Mutating a minibinder against dihydrofolate reductase

The target is dihydrofolate reductase from Chitinophaga niabensis.

Target sequence: MRKVVLNLAISLDGLIEGPNGELDWLVRDESVSYADVLQEILADKDIIFYGRKSYEKWGNVQPEKDADASLKEAYKLLHSKKKYVFSKTVKGDDTNAVFISSNIKERVEEIKQQPGRDIWLYGGSNLITTFLNLNLIDVFRLAVHPVVLGQGKPLFKDIKDRHKLKLLDVKGYYSSGIILESYALQ

Starting binder sequence: MTLKEQNKAARKARREQLTPEEIKKFRDFRVFVEIQNPDPIGDGDISNEELMLKLIELWRLMQ

This is the structural model for those sequences.
Amino acid sequence: MRKVVLNLAISLDGLIEGPNGELDWLVRDESVSYADVLQEILADKDIIFYGRKSYEKWGNVQPEKDADASLKEAYKLLHSKKKYVFSKTVKGDDTNAVFISSNIKERVEEIKQQPGRDIWLYGGSNLITTFLNLNLIDVFRLAVHPVVLGQGKPLFKDIKDRHKLKLLDVKGYYSSGIILESYALQ
Amino acid sequence: MTLKEQNKAARKARREQLTPEEIKKFRDFRVFVEIQNPDPIGDGDISNEELMLKLIELWRLMQ
């Protein structure tokens, strides 16, 4: 059974953005290739789940022709994955994605029963909330950054019920202060 | 974003006096933002050109 995997950065106090959409609080290491990090996230995934706005901005990004090989390979890998877009307002499928407008729980459960590798639940935050309230997130991989924002956009909002989680893995990075946490839905 | 739009954004970054090395670092920075934040900047209501300008601004702030 395929797992639906959430994988993203969060502040210590559970926010994905500052109050005006600020992202300058994220810890970045210029010695790290984020093209390589993207390939690592994708290595065990066959499928990506998008909301409409996230798909429109990120789902079809292409590297410039003069981009280096690592960046080109990362986007080639990204675009080799099957993409589903969850949207009530988008007209039919395009050549690059399957659009799902209804029966989200049933449709996702059918996809999860198919053979293959896991699913990256990319987002956005509204789709993540919908999936959480339907019990459709199997794994939470969260990079907790060492910052308290106090105000901003929460990752977890409008949750109907509590969700019990089981710890899968913890990895701490003393140089950055990031704690990488992995949980399974119980 | 289309290839045409991406090429325009790269040319604009160069006009803001980025060296070829800085352009390479900016492209990797864009991947960093893409991985870390699932909601698009401006909640998807801005043009792709405006998005690239905001990404350049963010990159400079974080240096």

All structures here are computed, and every binding outcome is a prediction drawn from a modeled interface, not a measurement.

1. What happens when the starting binder takes D to S at position 28, N to M at position 37 and L to F at position 61? Predicted binding is greatly reduced, so the start remains the working design. Originally, binder D28 hydrogen-bonds to the backbone of target Y34 and A35, loop residue N37 hydrogen-bonds to target I16 and E17, and L61 rests against target D24. Losing polar anchors may matter, but the mutant cannot be placed reliably on the target, and no single mutation can be blamed.

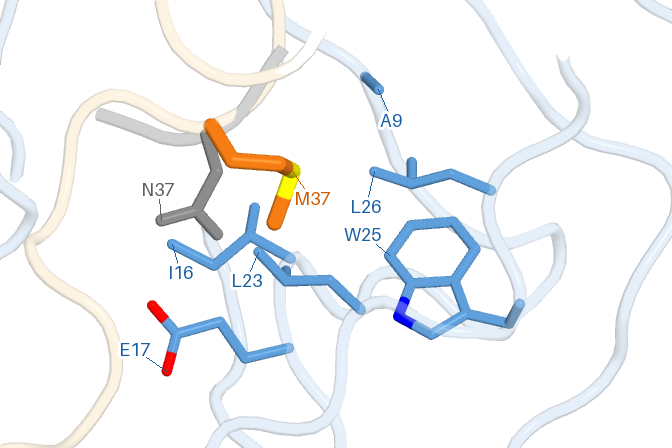
N to M at position 37 near target I16, E17 and L23, with the old side chain gray, the new one orange and target residues blue. Dashes in these pictures mark polar contacts in a single prediction; the text counts only contacts that most of the models share.

2. How does F to N at position 32 fare on its own? It is predicted to be severely damaging and is dropped. From helix 2, binder F32 lies against target L26, V27, R28 and Y34. The mutant has no dependable modeled position, but a small polar amide probably cannot replace the ring's broad nonpolar surface.

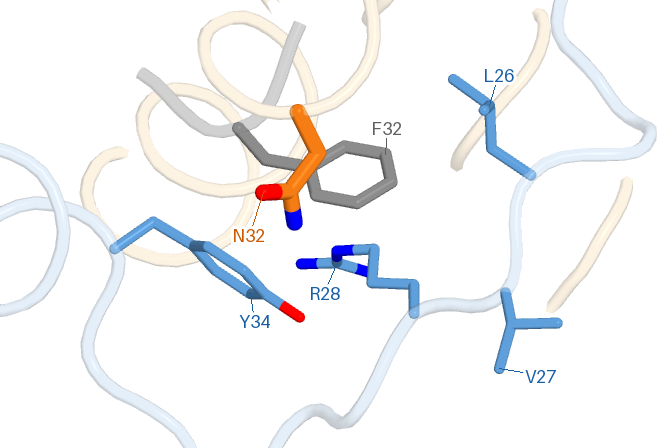
F to N at position 32, overlaid on the earlier design's pose, with target L26, V27, R28 and Y34.

3. What does L to M at position 58, in helix 3, do? It is predicted to diminish binding, so leucine stays. Methionine keeps the contacts with target L23 and D24 and adds E22. Elsewhere, however, binder F29 loses target R28, and binder F32 loses target V27 and R28. These losses may outweigh the gains, which include a salt bridge from binder K25 to target E30.

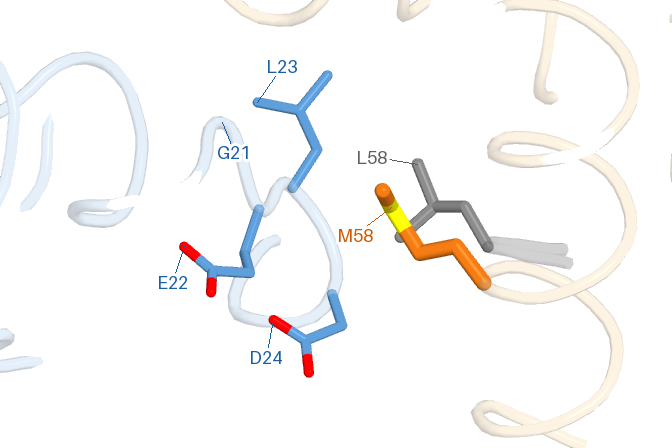
L to M at position 58, beside target E22, L23 and D24.

4. What follows from E to N at position 34, P to F at position 38 and D to G at position 39? Predicted binding is sharply reduced, and none is kept. In the working design, E34 hydrogen-bonds to target Y75, P38 nestles among target L8, I16, Y122 and I128, and D39 bonds to target S125 and K153. The mutant's placement is too uncertain to read. Replacing a rigid proline and adding a flexible glycine plausibly disrupts this closely fitted loop.

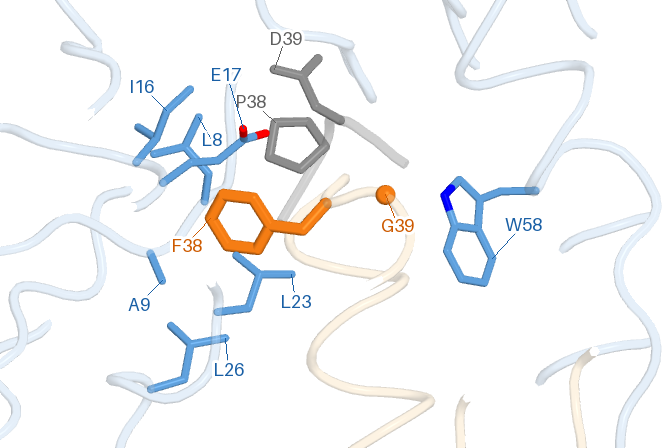
P to F at position 38 and D to G at position 39, near target L8, I16 and E17.

5. How does the binder respond to D to E at position 28, E to M at position 34 and L to F at position 51? Predicted binding is improved, and this mutant becomes the working design. Binder M34 gives up the hydrogen bond to target Y75 but lies among L38, W58, L78 and Y122, a largely nonpolar pocket that likely suits it better than a charged residue. In helix 3, F51 adds target W58 to its K57 contact, while binder E28 keeps only a hydrogen bond to the target's Y34 backbone. Better packing may explain the gain, though no mutation is isolated.

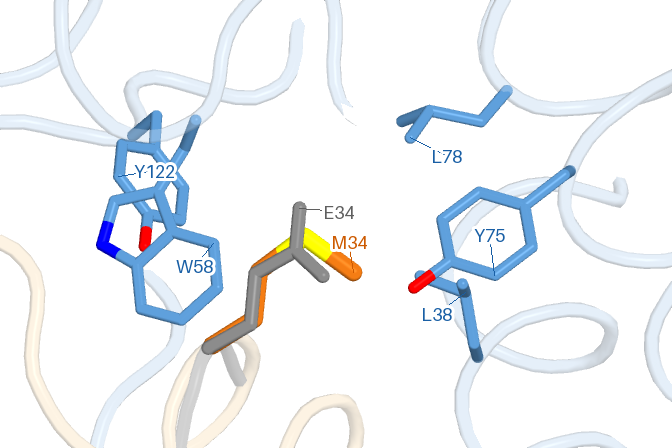
E to M at position 34, among target L38, W58, Y75, L78 and Y122.

6. What is the effect of F to R at position 32, G to P at position 42 and L to G at position 61? The combination is predicted to be highly damaging and is discarded. Binder R32 hydrogen-bonds to the target's L26 backbone but brings positive charge close to target R28. Binder G61 loses target D24, and loop position 42 has no lasting contact either way. Charge repulsion and a helix loosened by glycine are both possible causes.

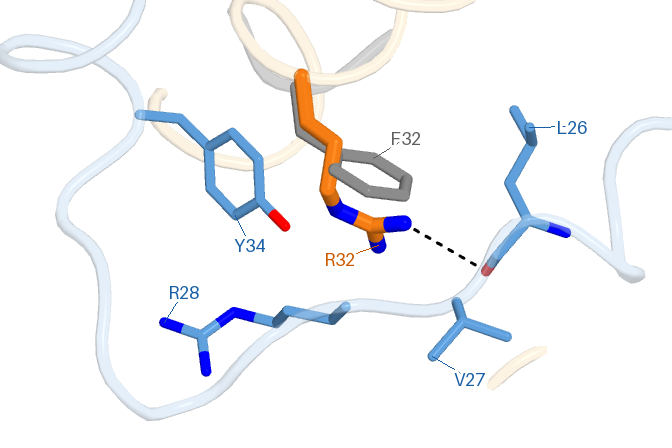
F to R at position 32, with target L26, V27, R28 and Y34.

7. Where do L to N at position 3, F to L at position 32 and S to A at position 47 lead? Predicted binding is reduced, so the working design stands. Binder N3, in helix 1, loses target E56. The smaller L32 retains target L26 and Y34 but not V27 or R28, and loop position 47 only grazes the target before and after. The binder also shifts, losing the backbone hydrogen bond between its Q36 and target A9, so the cost may be spread across the interface.

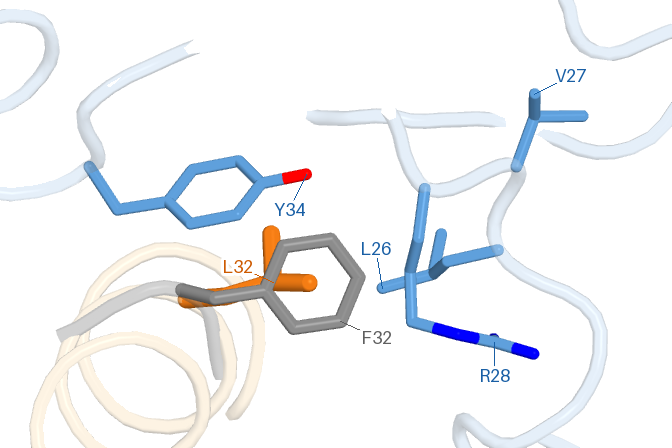
F to L at position 32, with target L26, V27, R28 and Y34.

8. What about E to D at position 28, F to M at position 32 and Q to K at position 36? They are predicted to be tolerated, with binding about the same, and are not carried forward. Binder D28 regains target S33 and A35, while M32 holds target L26, R28 and Y34 but loses V27. Binder K36 keeps the backbone bond to target A9 and adds hydrogen bonds to V27 and H145. Gains and losses may cancel.

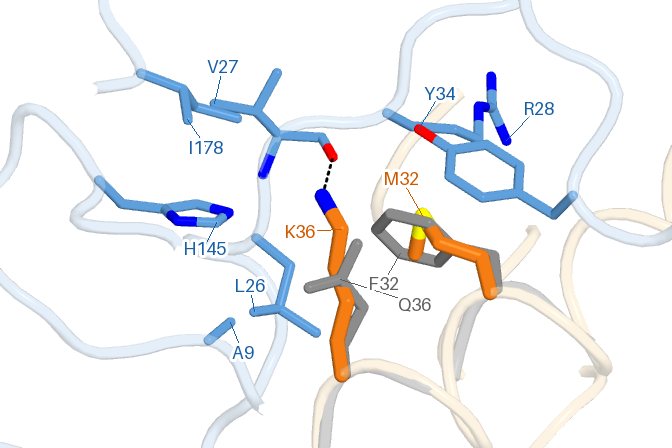
Q to K at position 36 and F to M at position 32, near target A9, L26, V27, Y34 and H145.

9. What results from F to M at position 32, M to L at position 34 and N to D at position 37? The set is predicted to diminish binding greatly and is rejected. Binder M32 loses target V27 and R28, and L34 loses target L78. Binder D37 leaves target I16 and L23 for S54, K57, W58 and Y122, and the backbone bond from binder Q36 to target A9 disappears. Since M32 also appears in a tolerated mutant, suspicion falls more on the rearranged loop or L34.

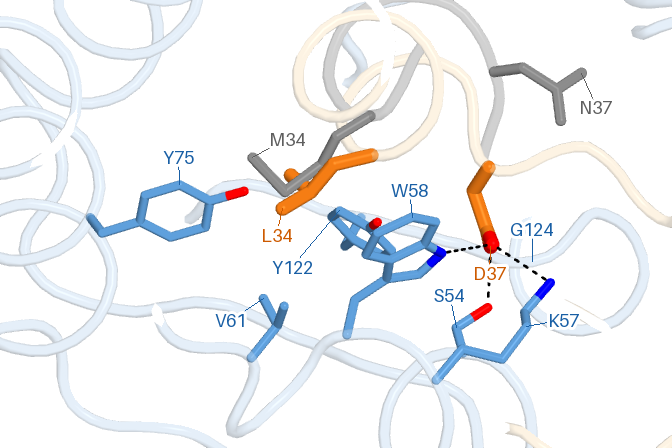
M to L at position 34 and N to D at position 37, near target S54, K57, W58 and Y122.

10. How do E to R at position 28, V to A at position 31 and D to E at position 45 play out? Predicted binding is strongly reduced, and the working design is retained. New salt bridges join binder R28 to target D68 and loop residue E45 to target K53. But position 28 loses its hydrogen bond to the target backbone, and where V31 fits against target Y34, L38 and Y75, alanine only brushes L71 and Y75. The charge pairs apparently cannot compensate for the poorer fit of helix 2.

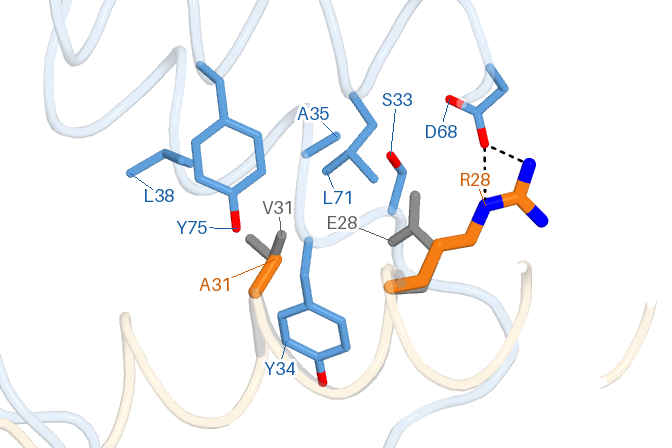
V to A at position 31 and E to R at position 28, near target Y34, L38, D68 and Y75.

11. What comes of L to V at position 3, M to G at position 34 and G to H at position 42? This mutant is predicted to be damaging and is set aside. Binder V3 scarcely reaches target E56, and H42 finds no steady partner. Binder G34 preserves the backbone hydrogen bond to target Y122 but has no side chain to meet L38, W58 or L78. The emptied pocket is the likeliest cause.

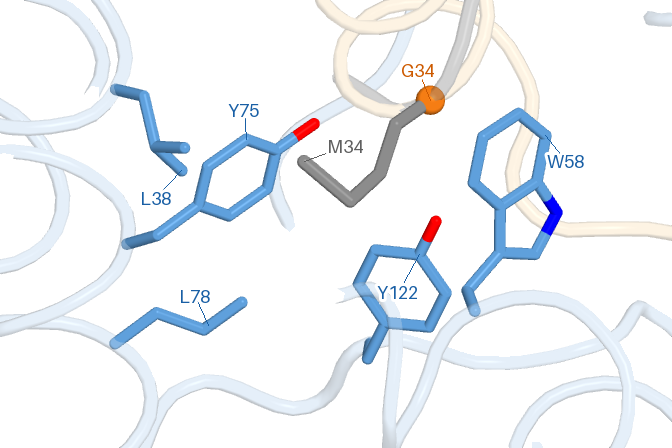
M to G at position 34, among target L38, W58, Y75, L78 and Y122.

12. What does M to L at position 62 do by itself? Predicted binding is greatly reduced, so methionine stays. Near the end of helix 3, M62 touches target D24 and L26. Leucine reaches only D24, and binder L61 loses its own contact with that residue. Methionine's longer, unbranched chain may supply needed reach, although the penalty is large for so modest a change in contacts.

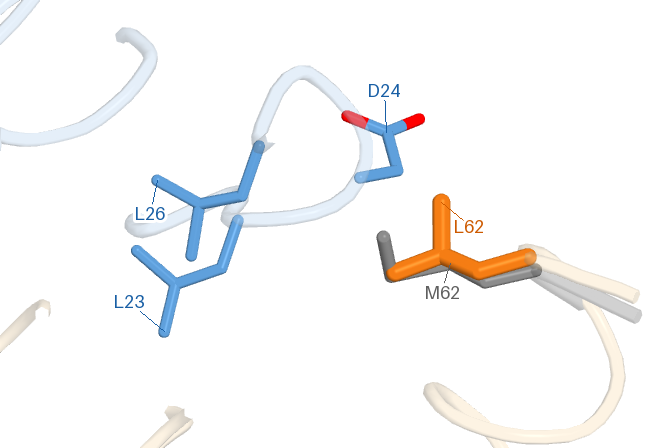
M to L at position 62, beside target L23, D24 and L26.

13. How does a charge reversal in helix 2, R to E at position 27, turn out? It is predicted to boost binding and enters the working design. Binder R27 forms salt bridges with target E64 and D66 and touches A67 and L71, whereas glutamate keeps only the L71 contact. The contacts do not explain the improvement, a reminder that a modeled salt bridge need not be a net benefit.

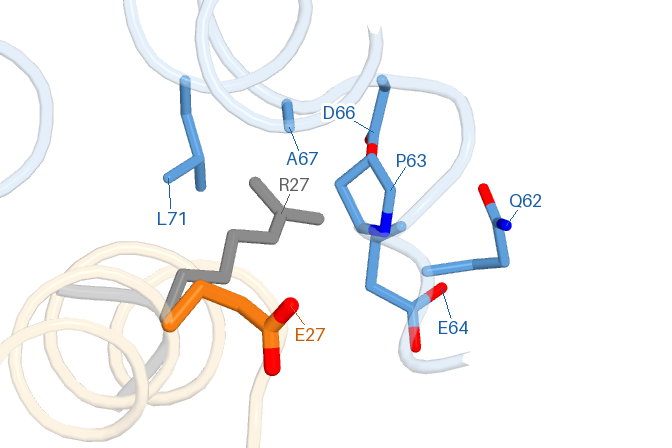
R to E at position 27, near target E64, D66, A67 and L71.

14. What happens with R to K at position 11, in helix 1? Predicted binding is essentially unchanged, and the working design keeps arginine. Binder R11 has no persistent target contact, and lysine only skims target E64. A salt bridge appears between binder R15 and target E64, but it seems to add little.

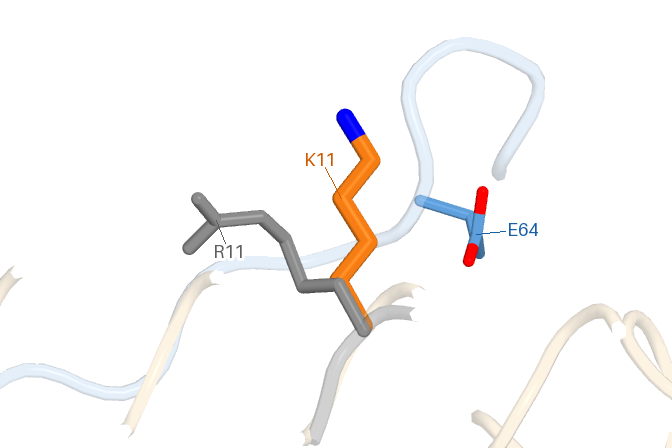
R to K at position 11, with target E64.

15. And what of R to F at position 15, on the same helix? The mutation is predicted to diminish binding and is not adopted. Either side chain makes only glancing contact with target E64. The cost may be indirect, since binder R14 loses its packing and salt bridge with target E64, and binder L3 loses target E56.

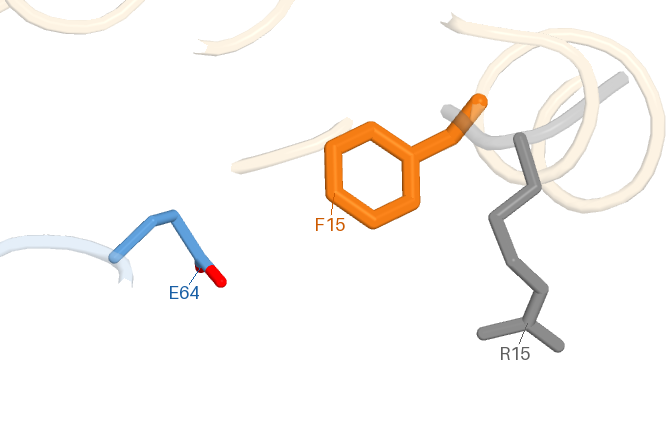
R to F at position 15, with target E64 and the old binder overlaid on the new pose.

16. How do R to K at position 11, R to M at position 14 and R to Q at position 30 act together? They are predicted to be advantageous, and all join the working design. Binder M14 still touches target E64 without the salt bridge, while binder K11 and R15 now pair with that glutamate. K11 also takes over hydrogen bonding to the target's Q62 backbone from R30, whose replacement hardly meets target W58. Lysine alone makes little difference, so the gain probably depends on one or both of the other mutations.

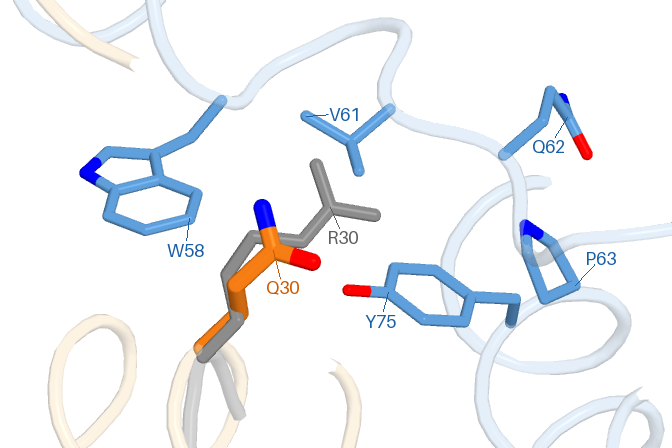
R to Q at position 30, near target W58, V61 and Q62.

17. What is the outcome of K to R at position 25, in helix 2? It is predicted to be tolerated, with no clear change in binding, and lysine is kept. Both side chains are positive and only graze target R28, which fits a peripheral role.

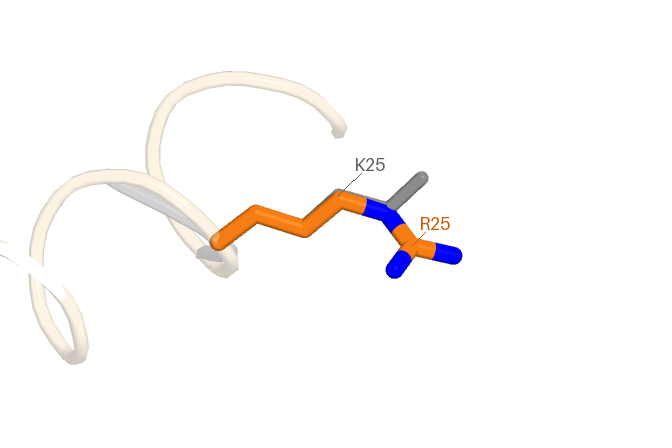
K to R at position 25, with no target residue close enough to be drawn.

18. What do K to Y at position 11, V to W at position 31 and S to W at position 47 bring? Predicted binding is greatly reduced, and the mutant is dropped. Binder W31 keeps valine's partners and adds target A35, L71, A74 and L78, while W47 meets target W58 and V61. However, Y11 cannot form the salt bridge with target E64, and binder L3, M14 and E27 lose packing against target E56, E64 and P63, respectively. The bulky rings may gain local contacts at the expense of the wider fit.

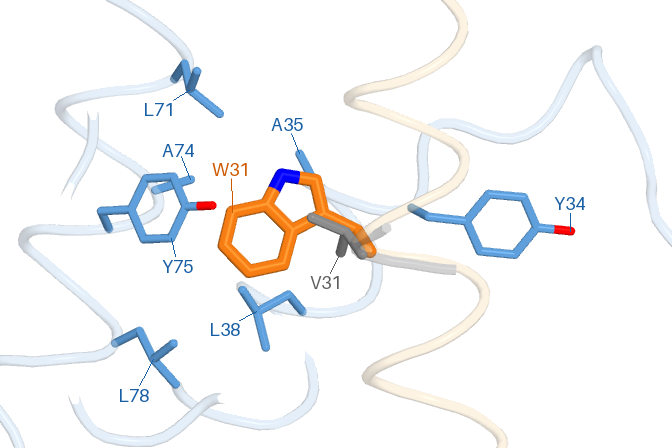
V to W at position 31, among target Y34, L38, L71, Y75 and L78.

The best design overall is mutant 16, which also carries the mutations of mutants 5 and 13. Its modeled interface is confident, and its predicted binding is greatly improved over the start.

Final binder sequence: MTLKEQNKAAKKAMREQLTPEEIKKFEEFQVFVMIQNPDPIGDGDISNEEFMLKLIELWRLMQ

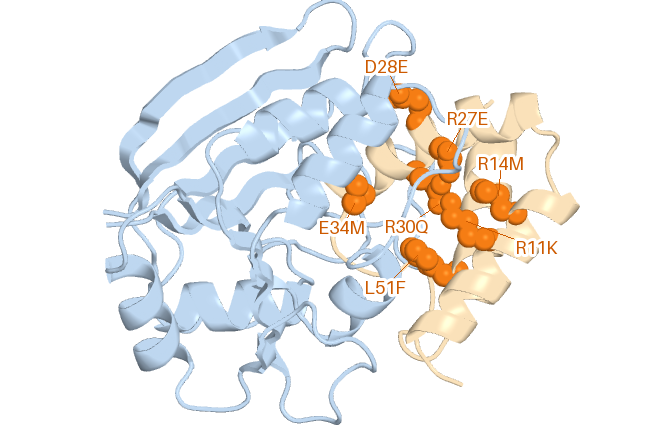
The final complex, with the target pale blue, the binder pale orange and side chains that differ from the start as orange spheres.

The predictions favor a binder whose helix 2 presents well-sized nonpolar side chains: V31 against target Y34, L38 and Y75, F32 across target L26 to R28 and Y34, and M34 in the target pocket of L38, W58, L78 and Y122. The evidence is most direct at position 32, where asparagine alone is very costly, although methionine is tolerated in one combination. Preferences at positions 31 and 34 rest on combined mutations, as does the case for keeping N37, P38 and D39, a loop that fits closely and hydrogen-bonds to the target.

In helix 3, the predictions favor L58 beside target L23 and D24, and M62 reaching target L26; even exchanging leucine and methionine is unfavorable at either site. The best design also sets an aromatic F51 against target W58. Near target E64, the placement of positive charge seems to matter more than its amount, with K11 and R15 forming salt bridges while glutamate is preferred to arginine at binder position 27.

The models argue against polar or positive residues at position 32, very small or very bulky ones at position 31, glycine at position 34 and reworking the loop at positions 37 to 39. Extra contacts and salt bridges do not by themselves improve predicted binding, particularly when existing packing is lost in exchange.